The target is a DUF4376 domain-containing protein, possibly a single domain of it.

Target sequence: MSVTDKSLTNEEIRARYFQRDLPIDRHGNFMERIGAQDQGRTGFCALLHYHLIEGMSDKEALARMKLYEMSEIEANFTLKRTKEFIANVLEIDLDEIRGNLKSTARYIYEDVQKMLLELDHRYEDERHGYIEFEGSHFQADESSRTILGQYIQADTAPEYWLDTLNTKHSPFTVDQCKALLGAIVARDQVLHSAMADNKRQIRELAEKRDYTGLKTLSESLGM

Starting nanobody, numbered sequentially along the chain: EVQLVESGGGLVQPGGSLRLSCAASGRAFERLGMAWFRQAPGQEREFVAGISALSGSTLYADSVRGRFTNSRDNSKNTLYLQMNSLRAEDTAVYYCAAKYVLTSGFNIRESKYRYWGQGTLVTVSS

The predicted pose of the binder on its target:
């Protein structure tokens, strides 16, 4: 901590905040590159003003500080000081932002978590969806994957293999079992890559606090 | 938010044809896996036809295969069901259903779909 005559003016702090080259704490000091989650309590509290401006409610902020084992008194004091910084130093009307449904920041935490969970859900749903193989659709659920693997391992053809219309495909060879399971696995790889690429983009935009980019990506993914 | 609105239902004689439309509102229509379901009076809702978001691959219930054609027009955000050679047992309320996907997907299980239309009545009788 420094108590020098060379402390930054409110205008200088405000300029750094809007520049966003590096996060600043509520004292106007540049911080090391951190996410609030990576620094735990210290990182979260130092950047709480960003979270509030981005849409975190008072209730959410207090709940998060409780998870970091802050007392009720300490959490309320931290919230109060952060709001004073927003109002007096940054000259931002937090109530106006919270009232504006088009404000970009309100849901950053909830939106990001919802987006990541939705991608997980889509991955699991689609990897178990029907697969087109040799002009028919087949199950790709865990049971089918296991049973195909068993026939392949035993080097034994099943008597027949049912498609999703309950048509018996007979003969159905060990090579066809391998090809079907191979197609399922290949699709799994494509699905996983798509999910991982989207998650990476979400996390990169969130880390940079690029709320317009997050909104655009969310819309392009139907979220 | 996706809203789905079906149209094109009506009264038709056996052997006739109808074309149902499902107009989708919302973003990223091309990422929607979509399906048609139907419910006859006193019956459970049943799968009719599904179409994947990416490949346009289709699956039909046995009862309609060869008579119904499911298609989509991403430029108009619309799903179509062309119903030919209609029979009395095709009488039902037809529903459009949708879900967002990573690449492609549809399912015969109605519980997998998040968005539903209000339905359009198709009556096949003399």
């Amino acid at each position: 901590m420094s108590v020098t005559d060379k402390s930054l003016t409110n205008e200088e702090i405000r300029a750094r905040y809007f520049q966003r080259d590096l996060p600043i704490d509520r004292h106007g000091n540049f911080m090391e590159r951190i996410g609030a989650q990576d620094q735990g309590r210290t990182g979260f509290c130092a950047l709480l003003h960003y979270h509030l401006i981005e849409g975190m409610s008072d209730k959410e902020a207090l709940a998060r500080m409780k998870l970091y084992e802050m007392s009720e008194i300490e959490a309320n004091f931290t919230l109060k000081r952060t709001k004073e910084f927003i109002a007096n130093v940054l000259e931002i009307d937090l109530d106006e932002i919270r009232g504006n449904l088009k404000s970009t920041a309100r849901y950053i935490y909830e939106d990001v978590q919802k987006m990541l969970l939705e991608l997980d859900h889509r991955y699991e749903d689609e990897r178990h969806g029907y697969i087109e193989f040799e002009g028919s659709h087949f199950q790709a659920d865990e049971s089918s994957r296991t049973i195909l693997g068993q026939y392949i391992q035993a080097d034994t053809a099943p008597e027949y293999w049912l498609d999703t219309l309950n048509t018996k495909h007979s003969p159905f060879t060990v090579d066809q079992c391998k090809a079907l399971l191979g197609a399922i696995v290949a699709r799994d790889q494509v699905l996983h890559s798509a999910m991982a690429d989207n998650k990476r983009q979400i996390r990169e935009l969130a880390e940079k606090r690029d709320y317009t980019g997050l909104k655009t990506l969310s819309e392009s993914l139907g979220m | 938010e996706v809203q789905l609105v079906e149209s094109g239902g009506g009264l038709v004689q056996p052997g006739g044809s109808l074309r149902l439309s499902c107009a989708a509102s919302g973003r990223a229509f091309e990422r929607l896996g979509m399906a048609w379901f139907r419910q006859a009076p006193g019956q459970e809702r049943e799968f009719v036809a599904g179409i994947s978001a990416l490949s346009g691959s289709t699956l039909y219930a046995d009862s309609v295969r060869g008579r119904f054609t499911n298609s989509r027009d991403n430029s108009k955000n619309t799903l179509y069901l062309q119903m030919n050679s209609l029979r009395a047992e095709d009488t039902a309320v037809y529903y459009c259903a949708a879900k967002y996907v990573l690449t492609s997907g549809f399912n015969i299980r109605e519980s997998k779909y998040r968005y539903w239309g209000q339905g359009t009545l198709v009556t096949v009788s003399s």

All structures and effects on binding described here are computed predictions, not measurements.

## Variant 1: positions 100 and 106

With glutamate in place of Tyr100 and asparagine in place of Phe106, both in the binder's CDR3, the variant is inferior to the starting design by the score. Tyr100 originally rests against the target's Arg122 and Gly222, while Phe106 grazes its His137. No reliable pose emerges, so the cost of losing either ring is unclear.

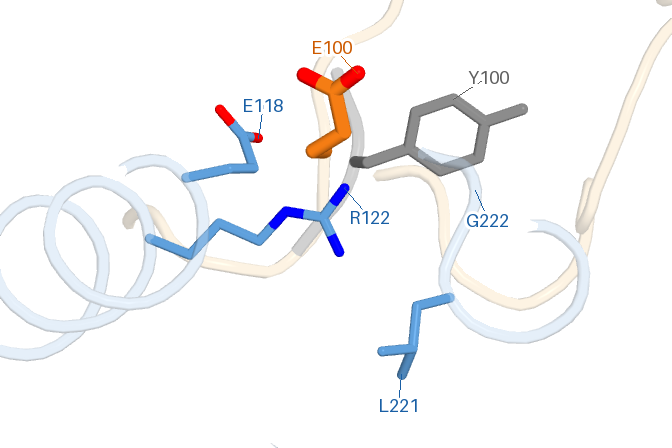
Glutamate in place of Tyr100, overlaid on the earlier pose near Arg122 and Gly222, with the old side chain gray, the new one orange and target residues blue. In every panel, a dashed line is a polar contact in that particular model; the text goes by what most predictions agree on, which may be fewer bonds.

## Variant 2: positions 100 and 106 again

Lysine in place of Tyr100, with alanine in place of Phe106, is disfavored by the calculation. The pose is again uncertain. Both charges have now been tried at 100, suggesting that the lost rings matter more than charge. The starting design stays.

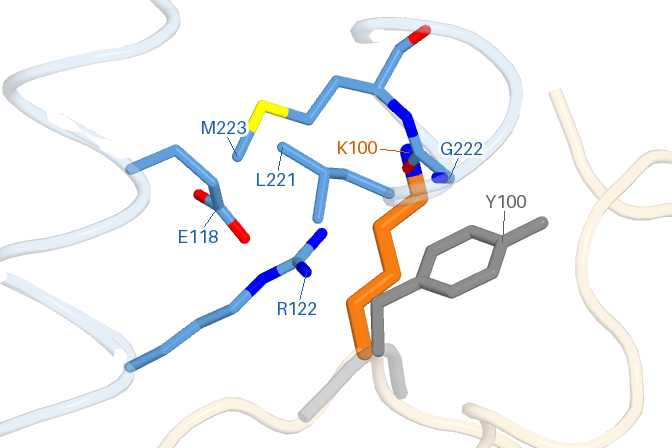
Lysine in place of Tyr100, overlaid on the earlier pose near the target's Arg122 and Gly222.

## Variant 3: positions 103, 105 and 106

Isoleucine in place of Thr103, tyrosine in place of Gly105 and leucine in place of Phe106 together are superior by the score, and become the best design so far.

Ile103 keeps the backbone hydrogen bond to the target's Glu126 and extends its nonpolar packing from Leu191 to Ala194. Tyr105 lies against the target's Asp125, Glu126 and Gly129, where glycine had no steady contact. Leu106 packs on the target's His137 and forms a backbone-to-backbone hydrogen bond with Tyr130, which the binder's Asn107 now touches too. Although Tyr100 loses the target's Arg122, the added packing plausibly outweighs this. No substitution can be credited alone.

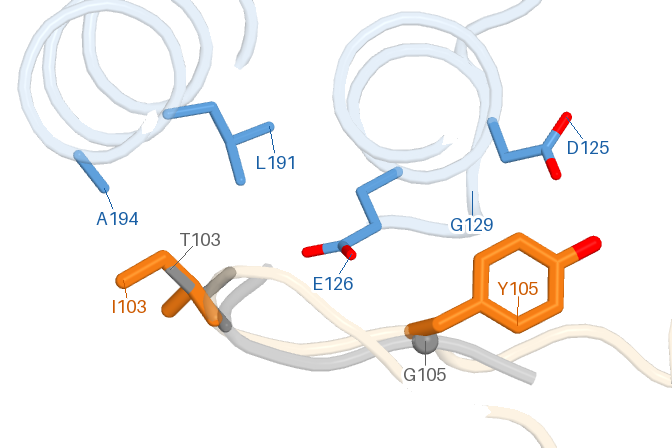
Isoleucine in place of Thr103 and tyrosine in place of Gly105, with the target's Asp125, Glu126, Gly129, Leu191 and Ala194.

## Variant 4: positions 100 and 114

The calculation disfavors glutamine in place of Tyr100 with serine in place of Arg114. Glutamine touches the target's Gly222 as tyrosine does, and neither residue at CDR3 position 114 makes steady contact. The contacts do not explain the decline.

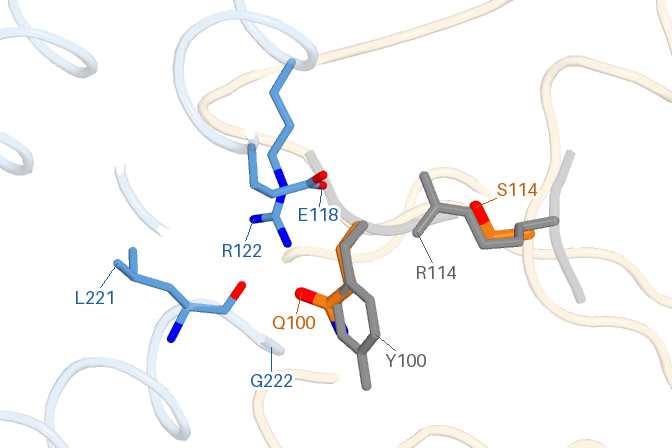
Glutamine in place of Tyr100 and serine in place of Arg114, with the target's Glu118, Arg122 and Gly222.

## Variant 5: positions 31 and 108

Leucine in place of Arg31 in CDR1 and arginine in place of Ile108 in CDR3 are favored by the calculation, and both carry forward. Leu31 gives up a hydrogen bond to the backbone of the target's Ser220 but still packs on Leu221. Arg108 keeps the contact with the target's Tyr130 and reaches Thr164, hydrogen bonding to its backbone and side chain. A long hydrogen-bond donor appears to suit this loop.

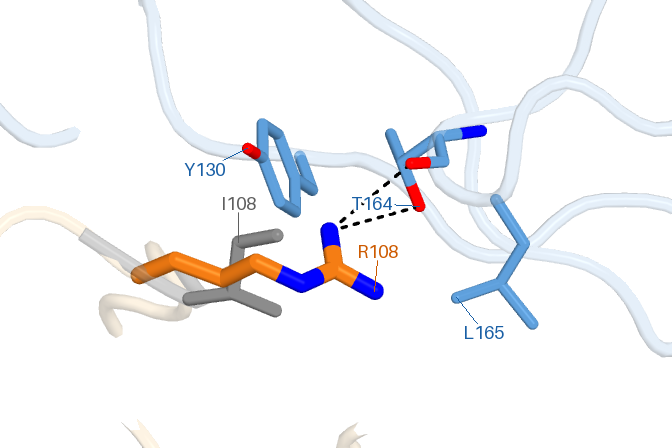
Arginine in place of Ile108, with the target's Tyr130, Thr164 and Leu165.

## Variant 6: positions 100 and 107

Asparagine in place of Tyr100, with leucine in place of Asn107, is far inferior by the score. In the best design so far, Tyr100 again touches the target's Arg122 as well as Gly222, and Asn107 meets its Tyr130. The variant has no dependable pose, and either substitution could be responsible.

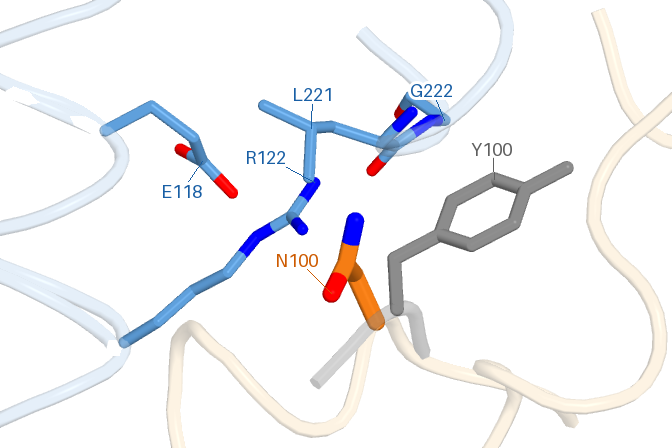
Asparagine in place of Tyr100, overlaid on the earlier pose near the target's Arg122 and Gly222.

## Variant 7: positions 27 and 102

With tyrosine in place of Arg27 and asparagine in place of Leu102, the design is strongly disfavored by the calculation. Arg27, in CDR1, makes a salt bridge to the target's Glu219 that tyrosine cannot. Leu102, in CDR3, nestles against the target's helical Arg122, Tyr123 and Met195, with its backbone bonded to Glu126. A polar amide probably suits this niche poorly, though no trustworthy pose is available to check.

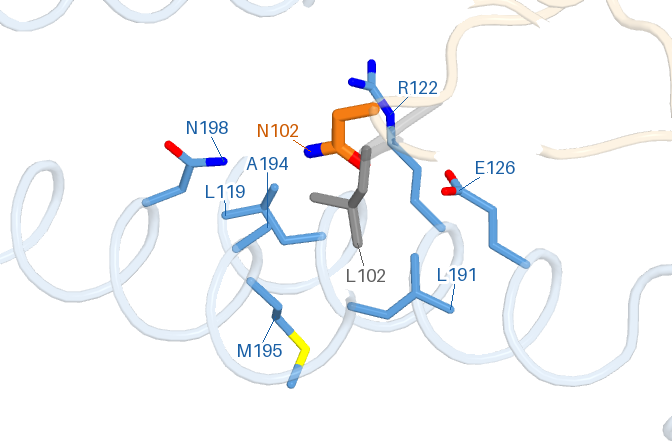
Asparagine in place of Leu102, overlaid on the earlier pose near the target's Arg122, Glu126 and Met195.

## Variant 8: positions 57 and 100

Aspartate in place of Ser57 and tryptophan in place of Tyr100 prove far inferior by the score. The new pose is unresolved. Ser57, in CDR2, brushes the target's Glu132, which might repel aspartate. Tryptophan retains an aromatic ring but may fit the target's Arg122 and Gly222 less well than tyrosine.

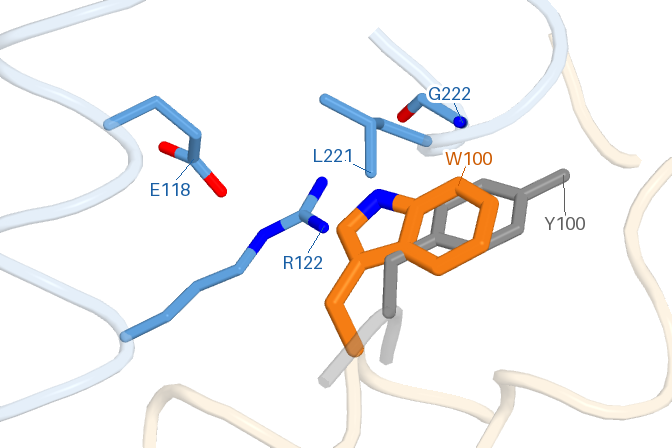
Tryptophan in place of Tyr100, overlaid on the earlier pose near the target's Arg122 and Gly222.

## Variant 9: positions 53 and 109

The calculation favors glycine in place of Ala53 in CDR2 with aspartate in place of Arg109 in CDR3, and both are kept. Neither position touches the target steadily, before or after. Loop shape or overall charge could be involved, but the contacts offer no explanation.

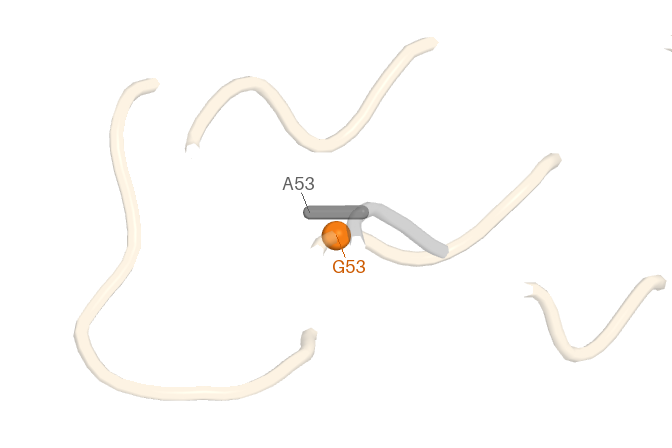
Glycine in place of Ala53, with no target residue close enough to draw.

## Variant 10: positions 52 and 59

Glycine in place of Ser52 and phenylalanine in place of Leu59, both in CDR2, are superior by the score and give the new best design so far. Position 52 makes no steady contact either way. Leu59 touches the target's Tyr130 and His137, and the broader ring of Phe59 adds Thr164 and Leu165, a plausible source of the gain. The binder's framework Arg65 also meets the target's Leu165, while Ile103 loses its packing on Ala194 and Arg108 its packing on Thr164.

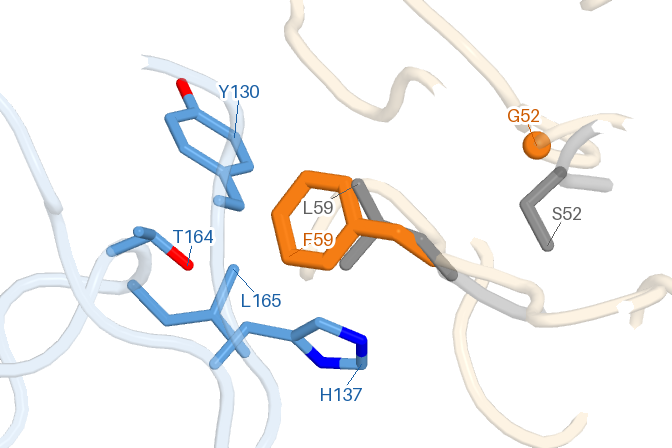
Phenylalanine in place of Leu59 and glycine in place of Ser52, with the target's Tyr130, His137, Thr164 and Leu165.

## Variant 11: positions 58 and 59

With lysine in place of Thr58 and methionine in place of Phe59, the variant is inferior by the score. Position 58 keeps its backbone hydrogen bond to the target's His137. Methionine, like the earlier leucine, reaches only the target's Tyr130 and His137, which supports the value of a ring here. The binder's Asp62 replaces Arg65 against the target's Leu165, and Ile103 regains Ala194, apparently without compensating.

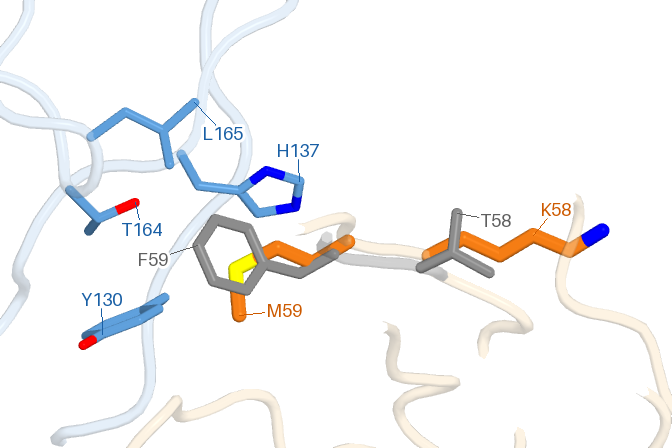
Methionine in place of Phe59 and lysine in place of Thr58, with the target's Tyr130, His137, Thr164 and Leu165.

## Variant 12: positions 102 and 107

Glutamine in place of Leu102, with methionine in place of Asn107, is heavily disfavored by the calculation. No reliable pose forms. Another amide replaces the leucine that packs on the target's Arg122, Tyr123, Glu126 and Met195, although disturbing Asn107 beside the target's Tyr130 may also contribute.

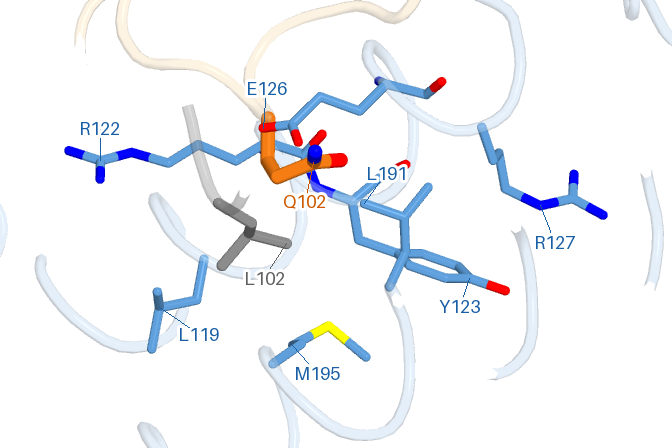
Glutamine in place of Leu102, overlaid on the earlier pose near the target's Arg122, Tyr123 and Met195.

## Variant 13: positions 103 and 114

Threonine in place of Ile103 and leucine in place of Arg114 make the design far inferior by the score. The pose shifts. Position 103 loses its bond to the target's Glu126 and its packing on Val190 and Leu191, and position 114 loses a faint contact with Glu118. Threonine sits at this interface in the starting design, so it need not be the sole cause.

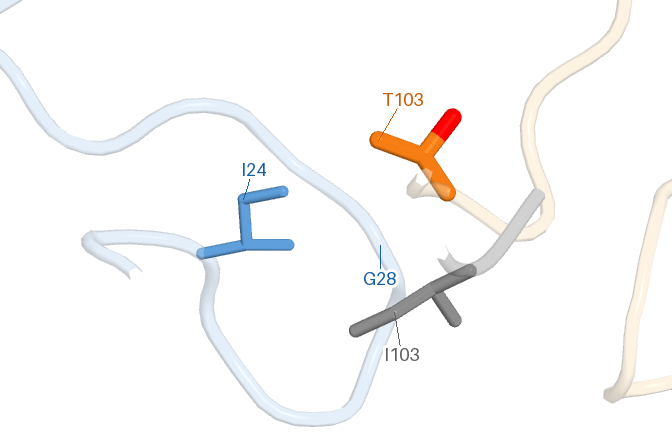
Threonine in place of Ile103, with the old binder overlaid on the new pose near the target's Ile24 and Gly28.

## Variant 14: positions 102 and 107 again

The calculation strongly disfavors lysine in place of Leu102 with glutamate in place of Asn107. The pose is uncertain. Burying a charge in leucine's niche, beside the target's Arg122, would probably be costly, and the contact of position 107 with the target's Tyr130 may suffer too.

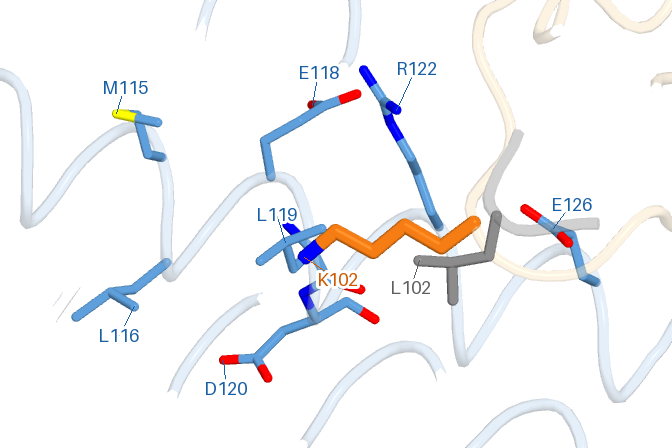
Lysine in place of Leu102, overlaid on the earlier pose near the target's Leu119, Arg122 and Glu126.

## Variant 15: positions 31 and 102

Phenylalanine in place of Leu31 and tryptophan in place of Leu102 are far inferior by the score. Leu31 rests on the target's Leu221 and Leu102 among its helices, and the variant finds no dependable pose. Both replacements are hydrophobic but bulkier, suggesting that size matters at one or both sites.

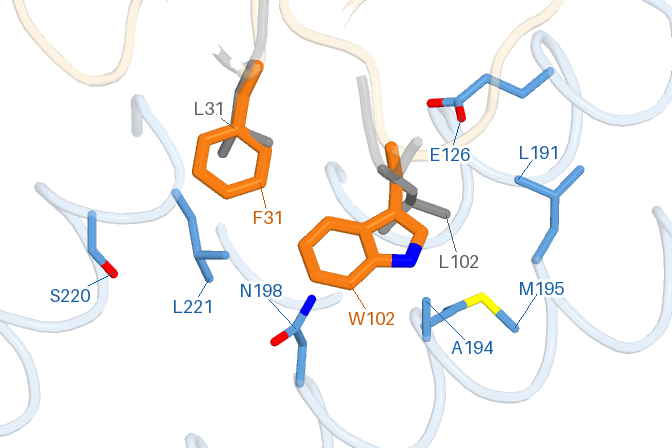
Tryptophan in place of Leu102 and phenylalanine in place of Leu31, overlaid on the earlier pose near the target's Met195 and Leu221.

## Variant 16: positions 103 and 104

With threonine in place of Ile103 and valine in place of Ser104, the design is heavily disfavored by the calculation. Both original residues bond to the target's Glu126 through their backbones. Branched valine might distort this stretch, while threonine offers the target's Val190 and Leu191 less nonpolar surface. With no reliable pose, both ideas remain tentative.

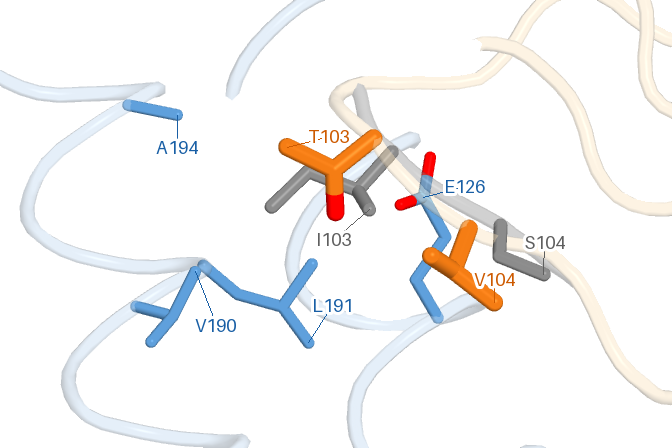
Threonine in place of Ile103 and valine in place of Ser104, with the target's Glu126, Val190 and Leu191.

## Variant 17: positions 103 and 107

Alanine in place of Ile103, with arginine in place of Asn107, is inferior by the score. Ala103 keeps the backbone bond to the target's Glu126 but no longer reaches Val190 or Leu191. Arg107 retains the target's Tyr130 and adds Gly129, so the lost hydrophobic packing is the likelier cause.

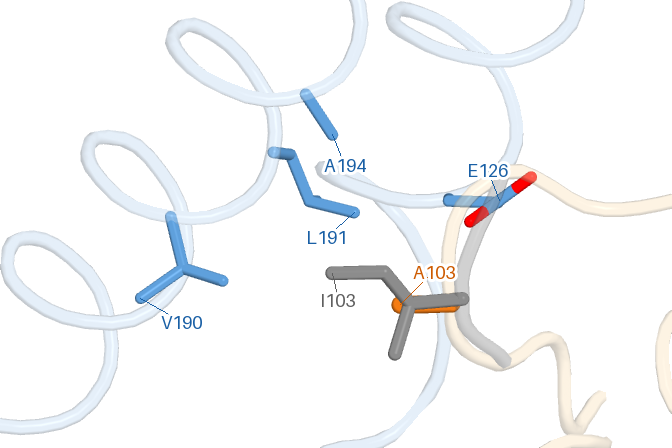
Alanine in place of Ile103, with the target's Glu126, Val190 and Leu191.

## What the predictions favor

The best design overall is variant 10, which includes the substitutions of variants 3, 5 and 9. It is far superior to the start by the score, and its interface is predicted with confidence.

Final sequence: EVQLVESGGGLVQPGGSLRLSCAASGRAFELLGMAWFRQAPGQEREFVAGIGGLSGSTFYADSVRGRFTNSRDNSKNTLYLQMNSLRAEDTAVYYCAAKYVLISYLNRDESKYRYWGQGTLVTVSS

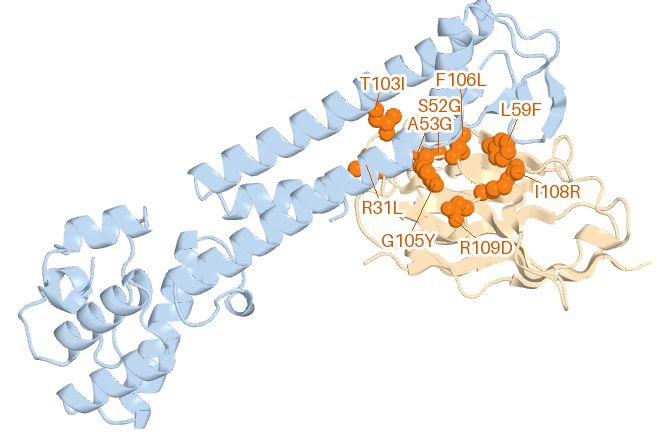
The final complex, with the target pale blue, the binder pale orange and side chains that differ from the start as orange spheres.

The predictions favor a CDR3 whose backbone at 102 to 104 hydrogen bonds to the target's Glu126. Medium-sized aliphatic side chains flank that anchor: Leu102 against the target's Tyr123 and Met195, and Ile103 against its Val190 and Leu191. Tyrosines at 100 and 105 cover the neighboring surface, while the binder's Lys99, Lys112 and Arg27 supply positive charges for the target's Asp125 and Glu219.

Around the target's Tyr130, His137, Thr164 and Leu165, the predictions favor an aromatic ring at 59, a long hydrogen-bond donor at 108, and backbone bonds from 58 and 106.

They argue against replacing Tyr100, putting polar, charged or bulky residues at 102, and shrinking Ile103. Because every variant changes several residues, these lessons rest on recurring patterns rather than isolated tests.